Researcher: The target is a stress-response A/B barrel domain-containing protein from Pseudomonadota, with this sequence: MIRHIVLFTAREKQHRQTILEGLSLLKNIPDCLHLEIGVNTRHDPVSEITPDFVVYGEFESDEQLAAFKLHDLYQRSIDIVRPLRDKRIAADFDSPTDPTDIALEEH

The starting minibinder is: NLVDKYSDKEIIKAFKALAEVLKENGGKLTYKEFIEQLMKRRGYSEDEAIEAYRLFGYGYNYAKKKPEILEAFKEVSKIVLSNEDLLL

Here is the predicted structure of the unmutated complex.
Amino acid sequence: MIRHIVLFTAREKQHRQTILEGLSLLKNIPDCLHLEIGVNTRHDPVSEITPDFVVYGEFESDEQLAAFKLHDLYQRSIDIVRPLRDKRIAADFDSPTDPTDIALEEH
Amino acid sequence: NLVDKYSDKEIIKAFKALAEVLKENGGKLTYKEFIEQLMKRRGYSEDEAIEAYRLFGYGYNYAKKKPEILEAFKEVSKIVLSNEDLLL
């Protein structure tokens, strides 16, 4: 299972509502195991960058993730979000179903 | 469901067209450019190009059940996941 995490900042604070609307289109894409759009309401005093939004997705395979990214709603989300976002930080990792798999992949 | 409107042969043809256009452009196309290249290189109308694209996005659960369709789907997937212009 793939854990897909994307953090965004807005170029300007007034863009945040529009970005959220664009990201919310992703919730209607069927090709995922789970999808969640988070609004960051807290501040970590150690963090140099405070993201405005989190996209969190779970996918069974690379093929499911690719289908998700090529979905019409994902592309519409790009058209809305990309011109208005500033920083983007992403991480994809394989979620272990067995704790021993985590230990093997720490190398 | 969109895939219920098409035969397996039509779905495989659509996926192969998507993969060929991506490969010919080095995997670096925006959505708009992708549609334009399908029209230019494969003779699709705009509606046909959009529909071929949508078959990929809606067809995953169908494709994973059929080995020949899944193989065509995997070819497109490798290119998509490396294409920065198809990322939020």

Modeller: All structures and outcomes here are computed predictions, not experimental measurements.

Researcher: Rate Y58K, in the binder's third helix, as positive, negative or null for affinity.

Modeller: Negative, by prediction. The tyrosine lies against target H71 and hydrogen bonds to it. A flexible lysine probably replaces that ring poorly, though the mutant cannot be placed reliably on the target. The starting design remains the template for the next swap.

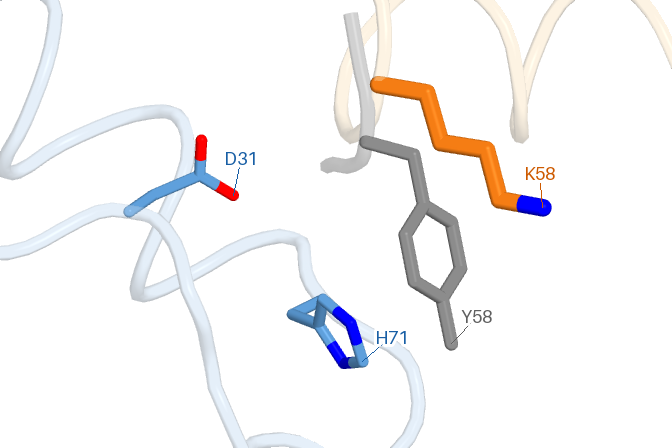
Y58K near target D31 and H71, with the old side chain gray, the new one orange and target residues blue. Here and below, any dashes link polar atoms that lie close in one sampled model; some don't hold up in repeat predictions, and the text doesn't count them.

Researcher: Is Y58K together with L86H, in the binder's tail loop, an upgrade or a downgrade for binding?

Modeller: Neither; a predicted sideways move, so the template stays. Binder position 86 trades contact with target L70 for a backbone hydrogen bond to Y74 and a hydrogen bond to Q75. K58 finds no steady partner, the salt bridge from binder R54 to target D72 disappears, and other tail contacts shift. Since Y58K alone does harm, L86H seems to compensate.

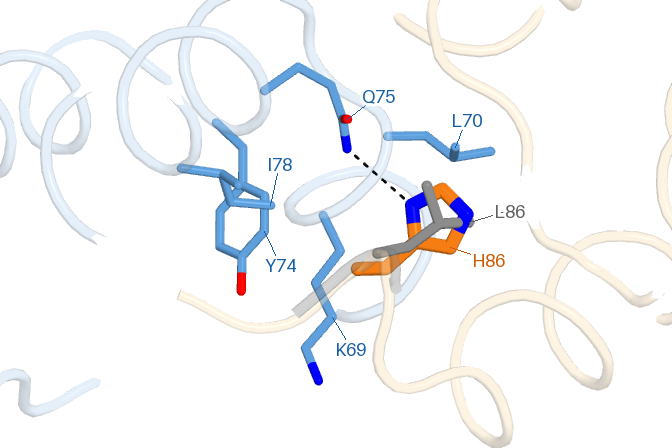
L86H with target K69, L70, Y74, Q75 and I78.

Researcher: Is L81Y, in the binder's fourth helix, an improvement or a regression over the template?

Modeller: A predicted regression. The leucine nestles among target D62, L65, A66 and K69. Tyrosine may be too bulky for that spot, but there is no dependable model of the mutant complex to confirm it.

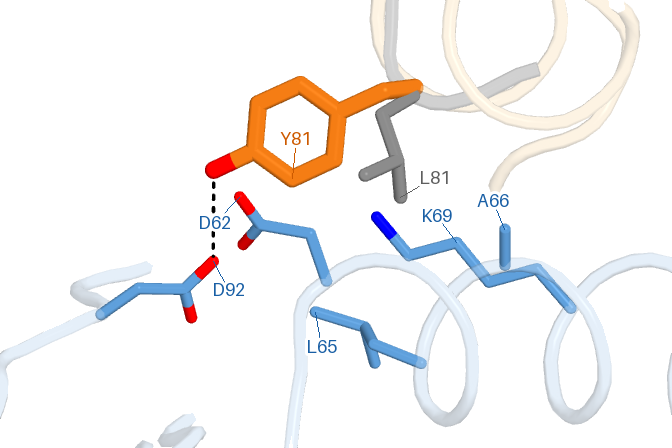
L81Y with target D62, L65, A66 and K69.

Researcher: How do F73W and V80I, together in that same helix, rate for affinity?

Modeller: Negative, the prediction says. Binder F73 rests on target E63 and A67, and V80 on target A66 and L70. Both swaps add bulk, which may crowd the target helix. The mutant's placement is uncertain, and neither swap can be blamed alone.

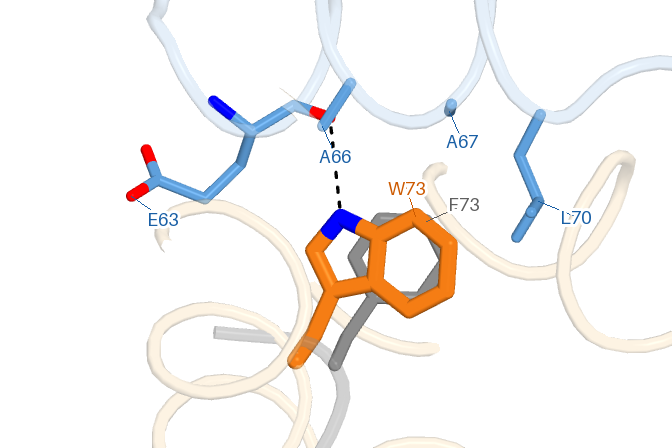
F73W with target E63, A66, A67 and L70.

Researcher: Is F56Y with N61H, both in the binder's third helix, an upgrade or a downgrade?

Modeller: A computed downgrade. F56 covers a nonpolar patch of target A66, A67 and L70, while N61 only grazes target D31. Burying a hydroxyl on that patch could be costly, but with paired swaps and no trustworthy bound structure, the cause stays open.

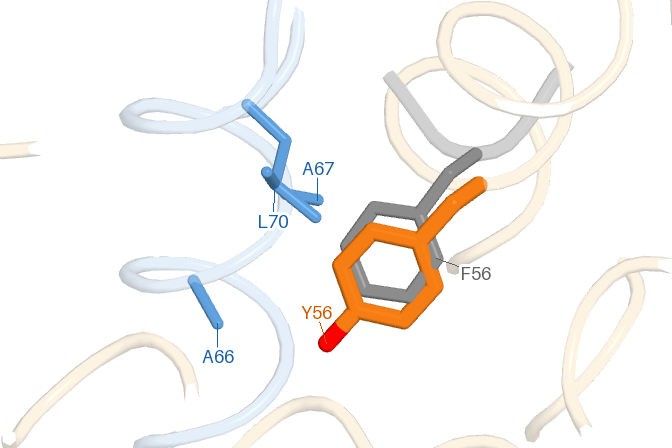
F56Y with target A66, A67 and L70.

Researcher: Back in the fourth helix, is F73H an improvement or a regression?

Modeller: A predicted improvement, and this mutant becomes the template. Histidine keeps the contact with target E63 and gives up the one with A67. A smaller, polar ring plausibly suits the neighbouring carboxylate better than phenylalanine does.

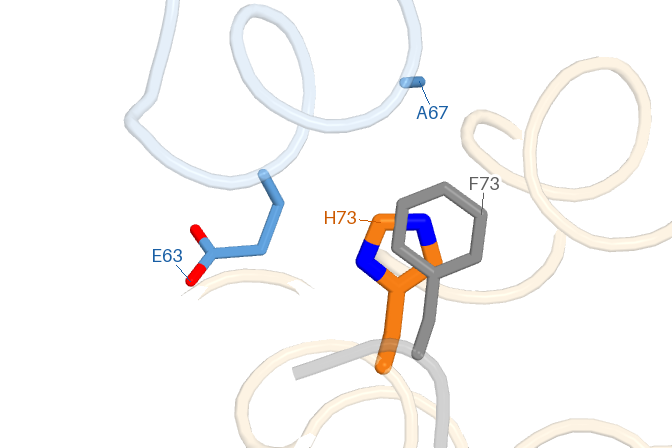
F73H with target E63 and A67.

Researcher: Rate K74N with S77K, further along that binder helix.

Modeller: Strongly negative for predicted affinity. Both original residues lean on target E63, and the mutant settles into no convincing position. Asparagine removes a positive charge near that glutamate, and lysine may not fit where the small serine sits. Either swap could be responsible.

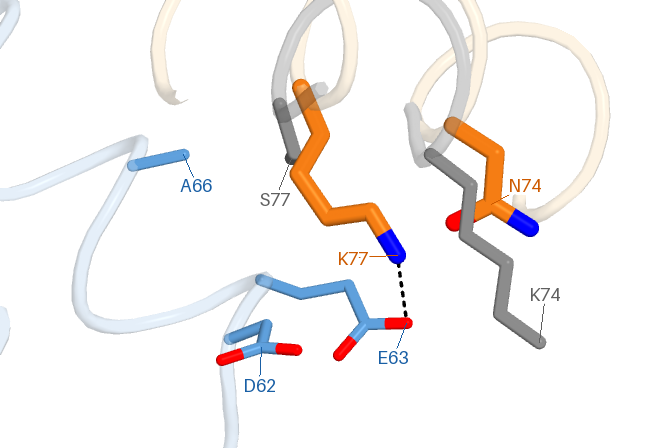
S77K and K74N with target D62, E63 and A66.

Researcher: Is G57S, in the binder's third helix, an upgrade or a downgrade?

Modeller: An upgrade in the predictions, and it joins the template. Glycine scarcely reaches target D31 and A67, whereas serine sits against A67 and H71. The small side chain probably fills a gap, and replacing glycine may also steady the helix.

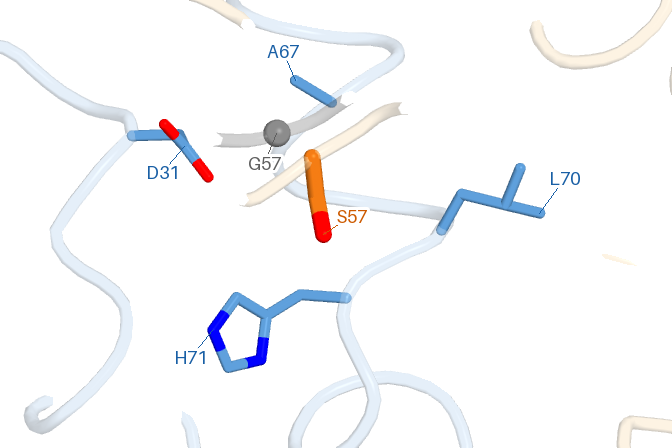
G57S with target D31, A67, L70 and H71.

Researcher: Does L88I, at the tip of the binder's tail, improve on the template or regress?

Modeller: Neither; it is predicted to perform on par, so leucine stays. Both side chains occupy a largely hydrophobic pocket of target F8, L26, Y74, S77, I78 and V81, with the same backbone hydrogen bonds to target Y74, R85 and R88. Isoleucine also reaches target L23, to no evident benefit.

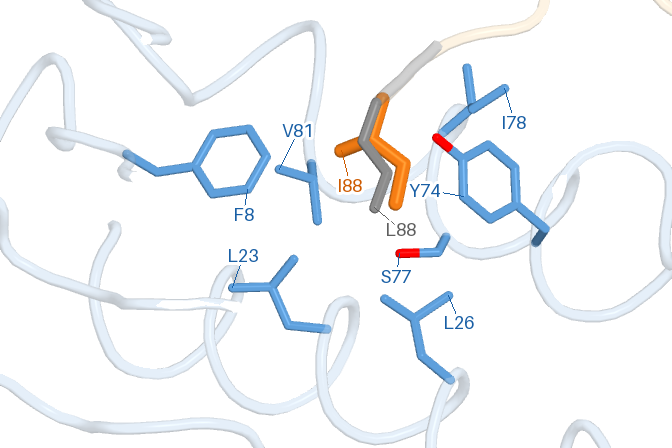
L88I with target F8, L23, L26, Y74, S77, I78 and V81.

Researcher: Is L81Y combined with the tail swap L87D positive, negative or null?

Modeller: Negative, as modelled. Y81 hydrogen bonds to target D62 but loses the leucine's contacts with A66 and K69. D87 forms a salt bridge with target K69 and keeps the backbone bond to R82. The new polar links apparently fail to repay the lost fit. That agrees with L81Y alone, though it leaves the aspartate's own effect unknown.

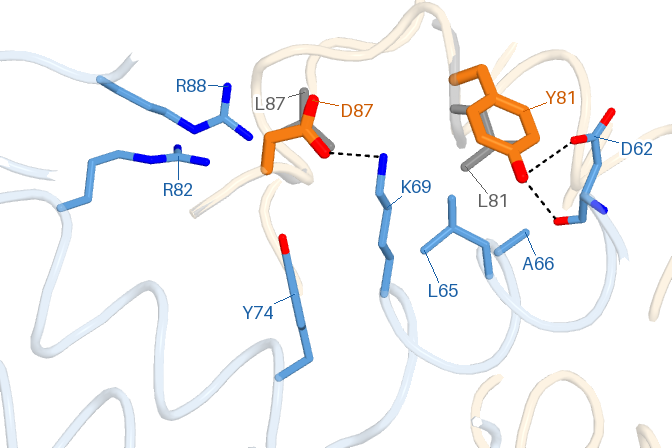
L87D and L81Y with target D62, L65, A66, K69 and R82.

Researcher: Are the tail swaps D85N and L87S together an upgrade or a downgrade?

Modeller: An expected upgrade, and both enter the template. S87 hydrogen bonds to target K69, which leucine merely touches, and retains the backbone bond to R82. N85 loses its own backbone bond to R82 and only brushes target I78 and R82, while binder L88 gains contact with target L23. The tail may sit better overall, but the credit cannot be divided.

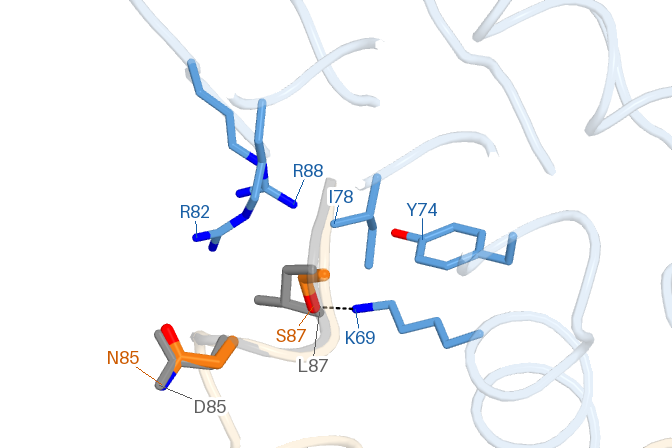
L87S and D85N with target K69, Y74, I78, R82 and R88.

Researcher: Is L70P, in the binder's fourth helix, an improvement or a regression?

Modeller: A large predicted regression. This leucine makes only glancing contact with target E63, so lost contact explains little. Proline lacks the amide hydrogen a helix needs and probably distorts this one. No reliable bound arrangement emerges.

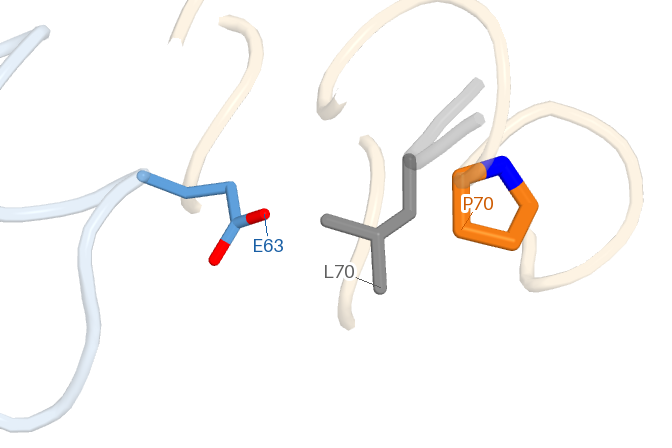
Binder L70P with target E63.

Researcher: Rate V80M, in the same helix, for affinity.

Modeller: Strongly negative, by prediction. Methionine keeps the valine's contacts with target A66 and L70 and adds K69, so the contacts alone do not explain the drop. A longer side chain may be strained in a space that suits valine.

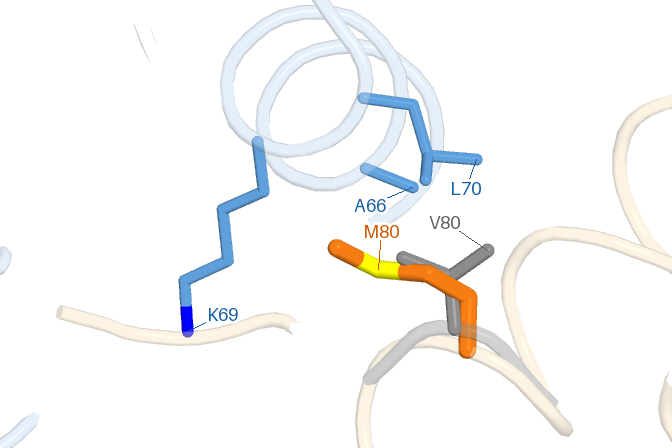
V80M with target A66, K69 and L70.

Researcher: And is V80Y an upgrade or a downgrade?

Modeller: A steep computed downgrade. Tyrosine touches target K69 and L70 and hydrogen bonds to the K69 backbone, but leaves A66. Binder L81, L86 and L88 also lose contact with target K69, L70 and L23, respectively. The ring seems to displace its neighbours, again suggesting limited room.

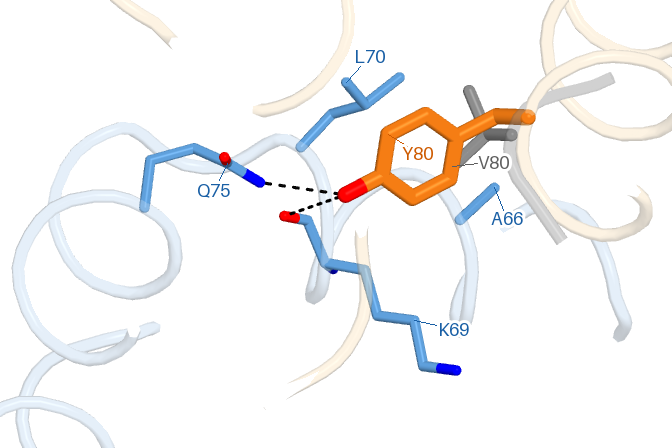
V80Y with target A66, K69, L70 and Q75.

Researcher: Is H73E, also in the fourth helix, an improvement or a regression?

Modeller: A large regression in predicted binding. Glutamate still touches target E63, so like charges probably repel. Binder R54 also loses its salt bridge to target D72, and S57 loses contact with target A67 and H71. Histidine stays.

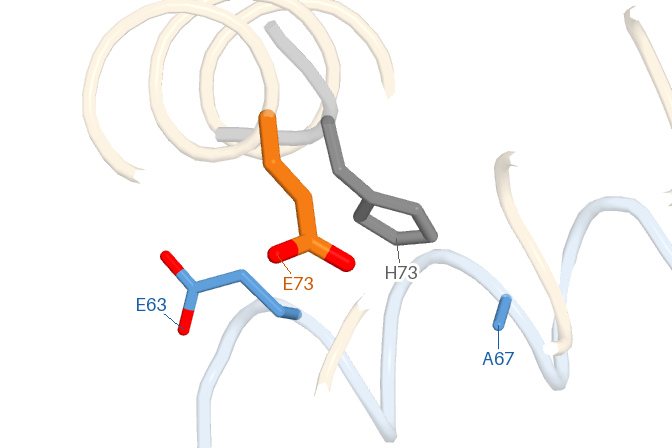
H73E with target E63 and A67.

Researcher: Rate Y53I in the binder's third helix together with K74R in its fourth.

Modeller: Positive, the prediction says, and both are kept. Isoleucine preserves the tyrosine's contact with target L70, while arginine stays against target E63 and adds a salt bridge. Elsewhere, binder Y31 gains contact with target L70 and a hydrogen bond to D72, binder N61 bonds to target D31, and binder Y60 loses target A67. The salt bridge plausibly helps, but neither swap is tested alone.

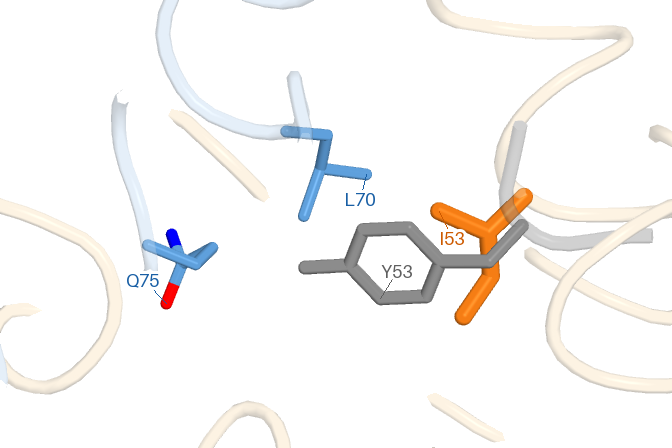
Y53I with target L70 and Q75.

Researcher: Which design comes out best overall?

Modeller: The one carrying Y53I, G57S, F73H, K74R, D85N and L87S. It is predicted to bind far better than the start, with a confidently modelled interface: NLVDKYSDKEIIKAFKALAEVLKENGGKLTYKEFIEQLMKRRGYSEDEAIEAIRLFSYGYNYAKKKPEILEAHREVSKIVLSNENLSL

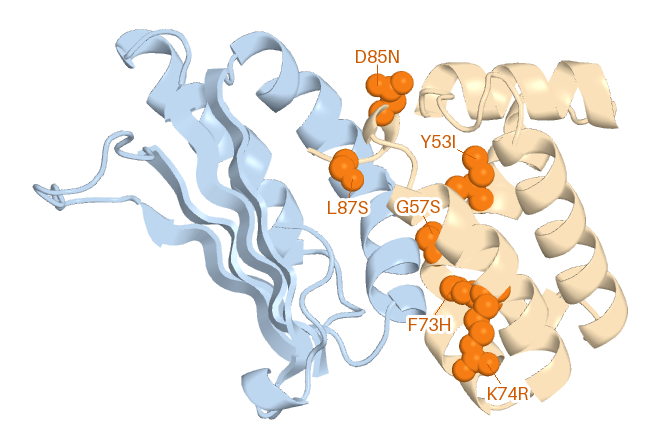
The final complex, with the target pale blue, the binder pale orange and side chains that differ from the start as orange spheres.

Researcher: What does this target want from a binder?

Modeller: The predictions favor close nonpolar cover of the target helix around A66, A67 and L70, supplied by binder I53, F56, V80 and L81, with a small serine at 57. Around target E63 they favor histidine at binder position 73 and, as part of a paired swap, arginine at 74. Polar links surround this core, including binder R54 and Y58 to target D72, and binder Y60 and K64 to target E60.

In the binder's tail, they favor leucine or isoleucine at 88 for the hydrophobic pocket, and backbone hydrogen bonds to target Y74, R82 and R88. Serine at 87, introduced alongside N85, gives target K69 a polar partner.

They disfavor larger side chains at binder positions 80 and 81, an acid at 73, proline at 70 and lysine alone at 58, as well as the pairs K74N with S77K and F56Y with N61H. An extra hydrogen bond does not appear to make up for a poorer fit against the target helix.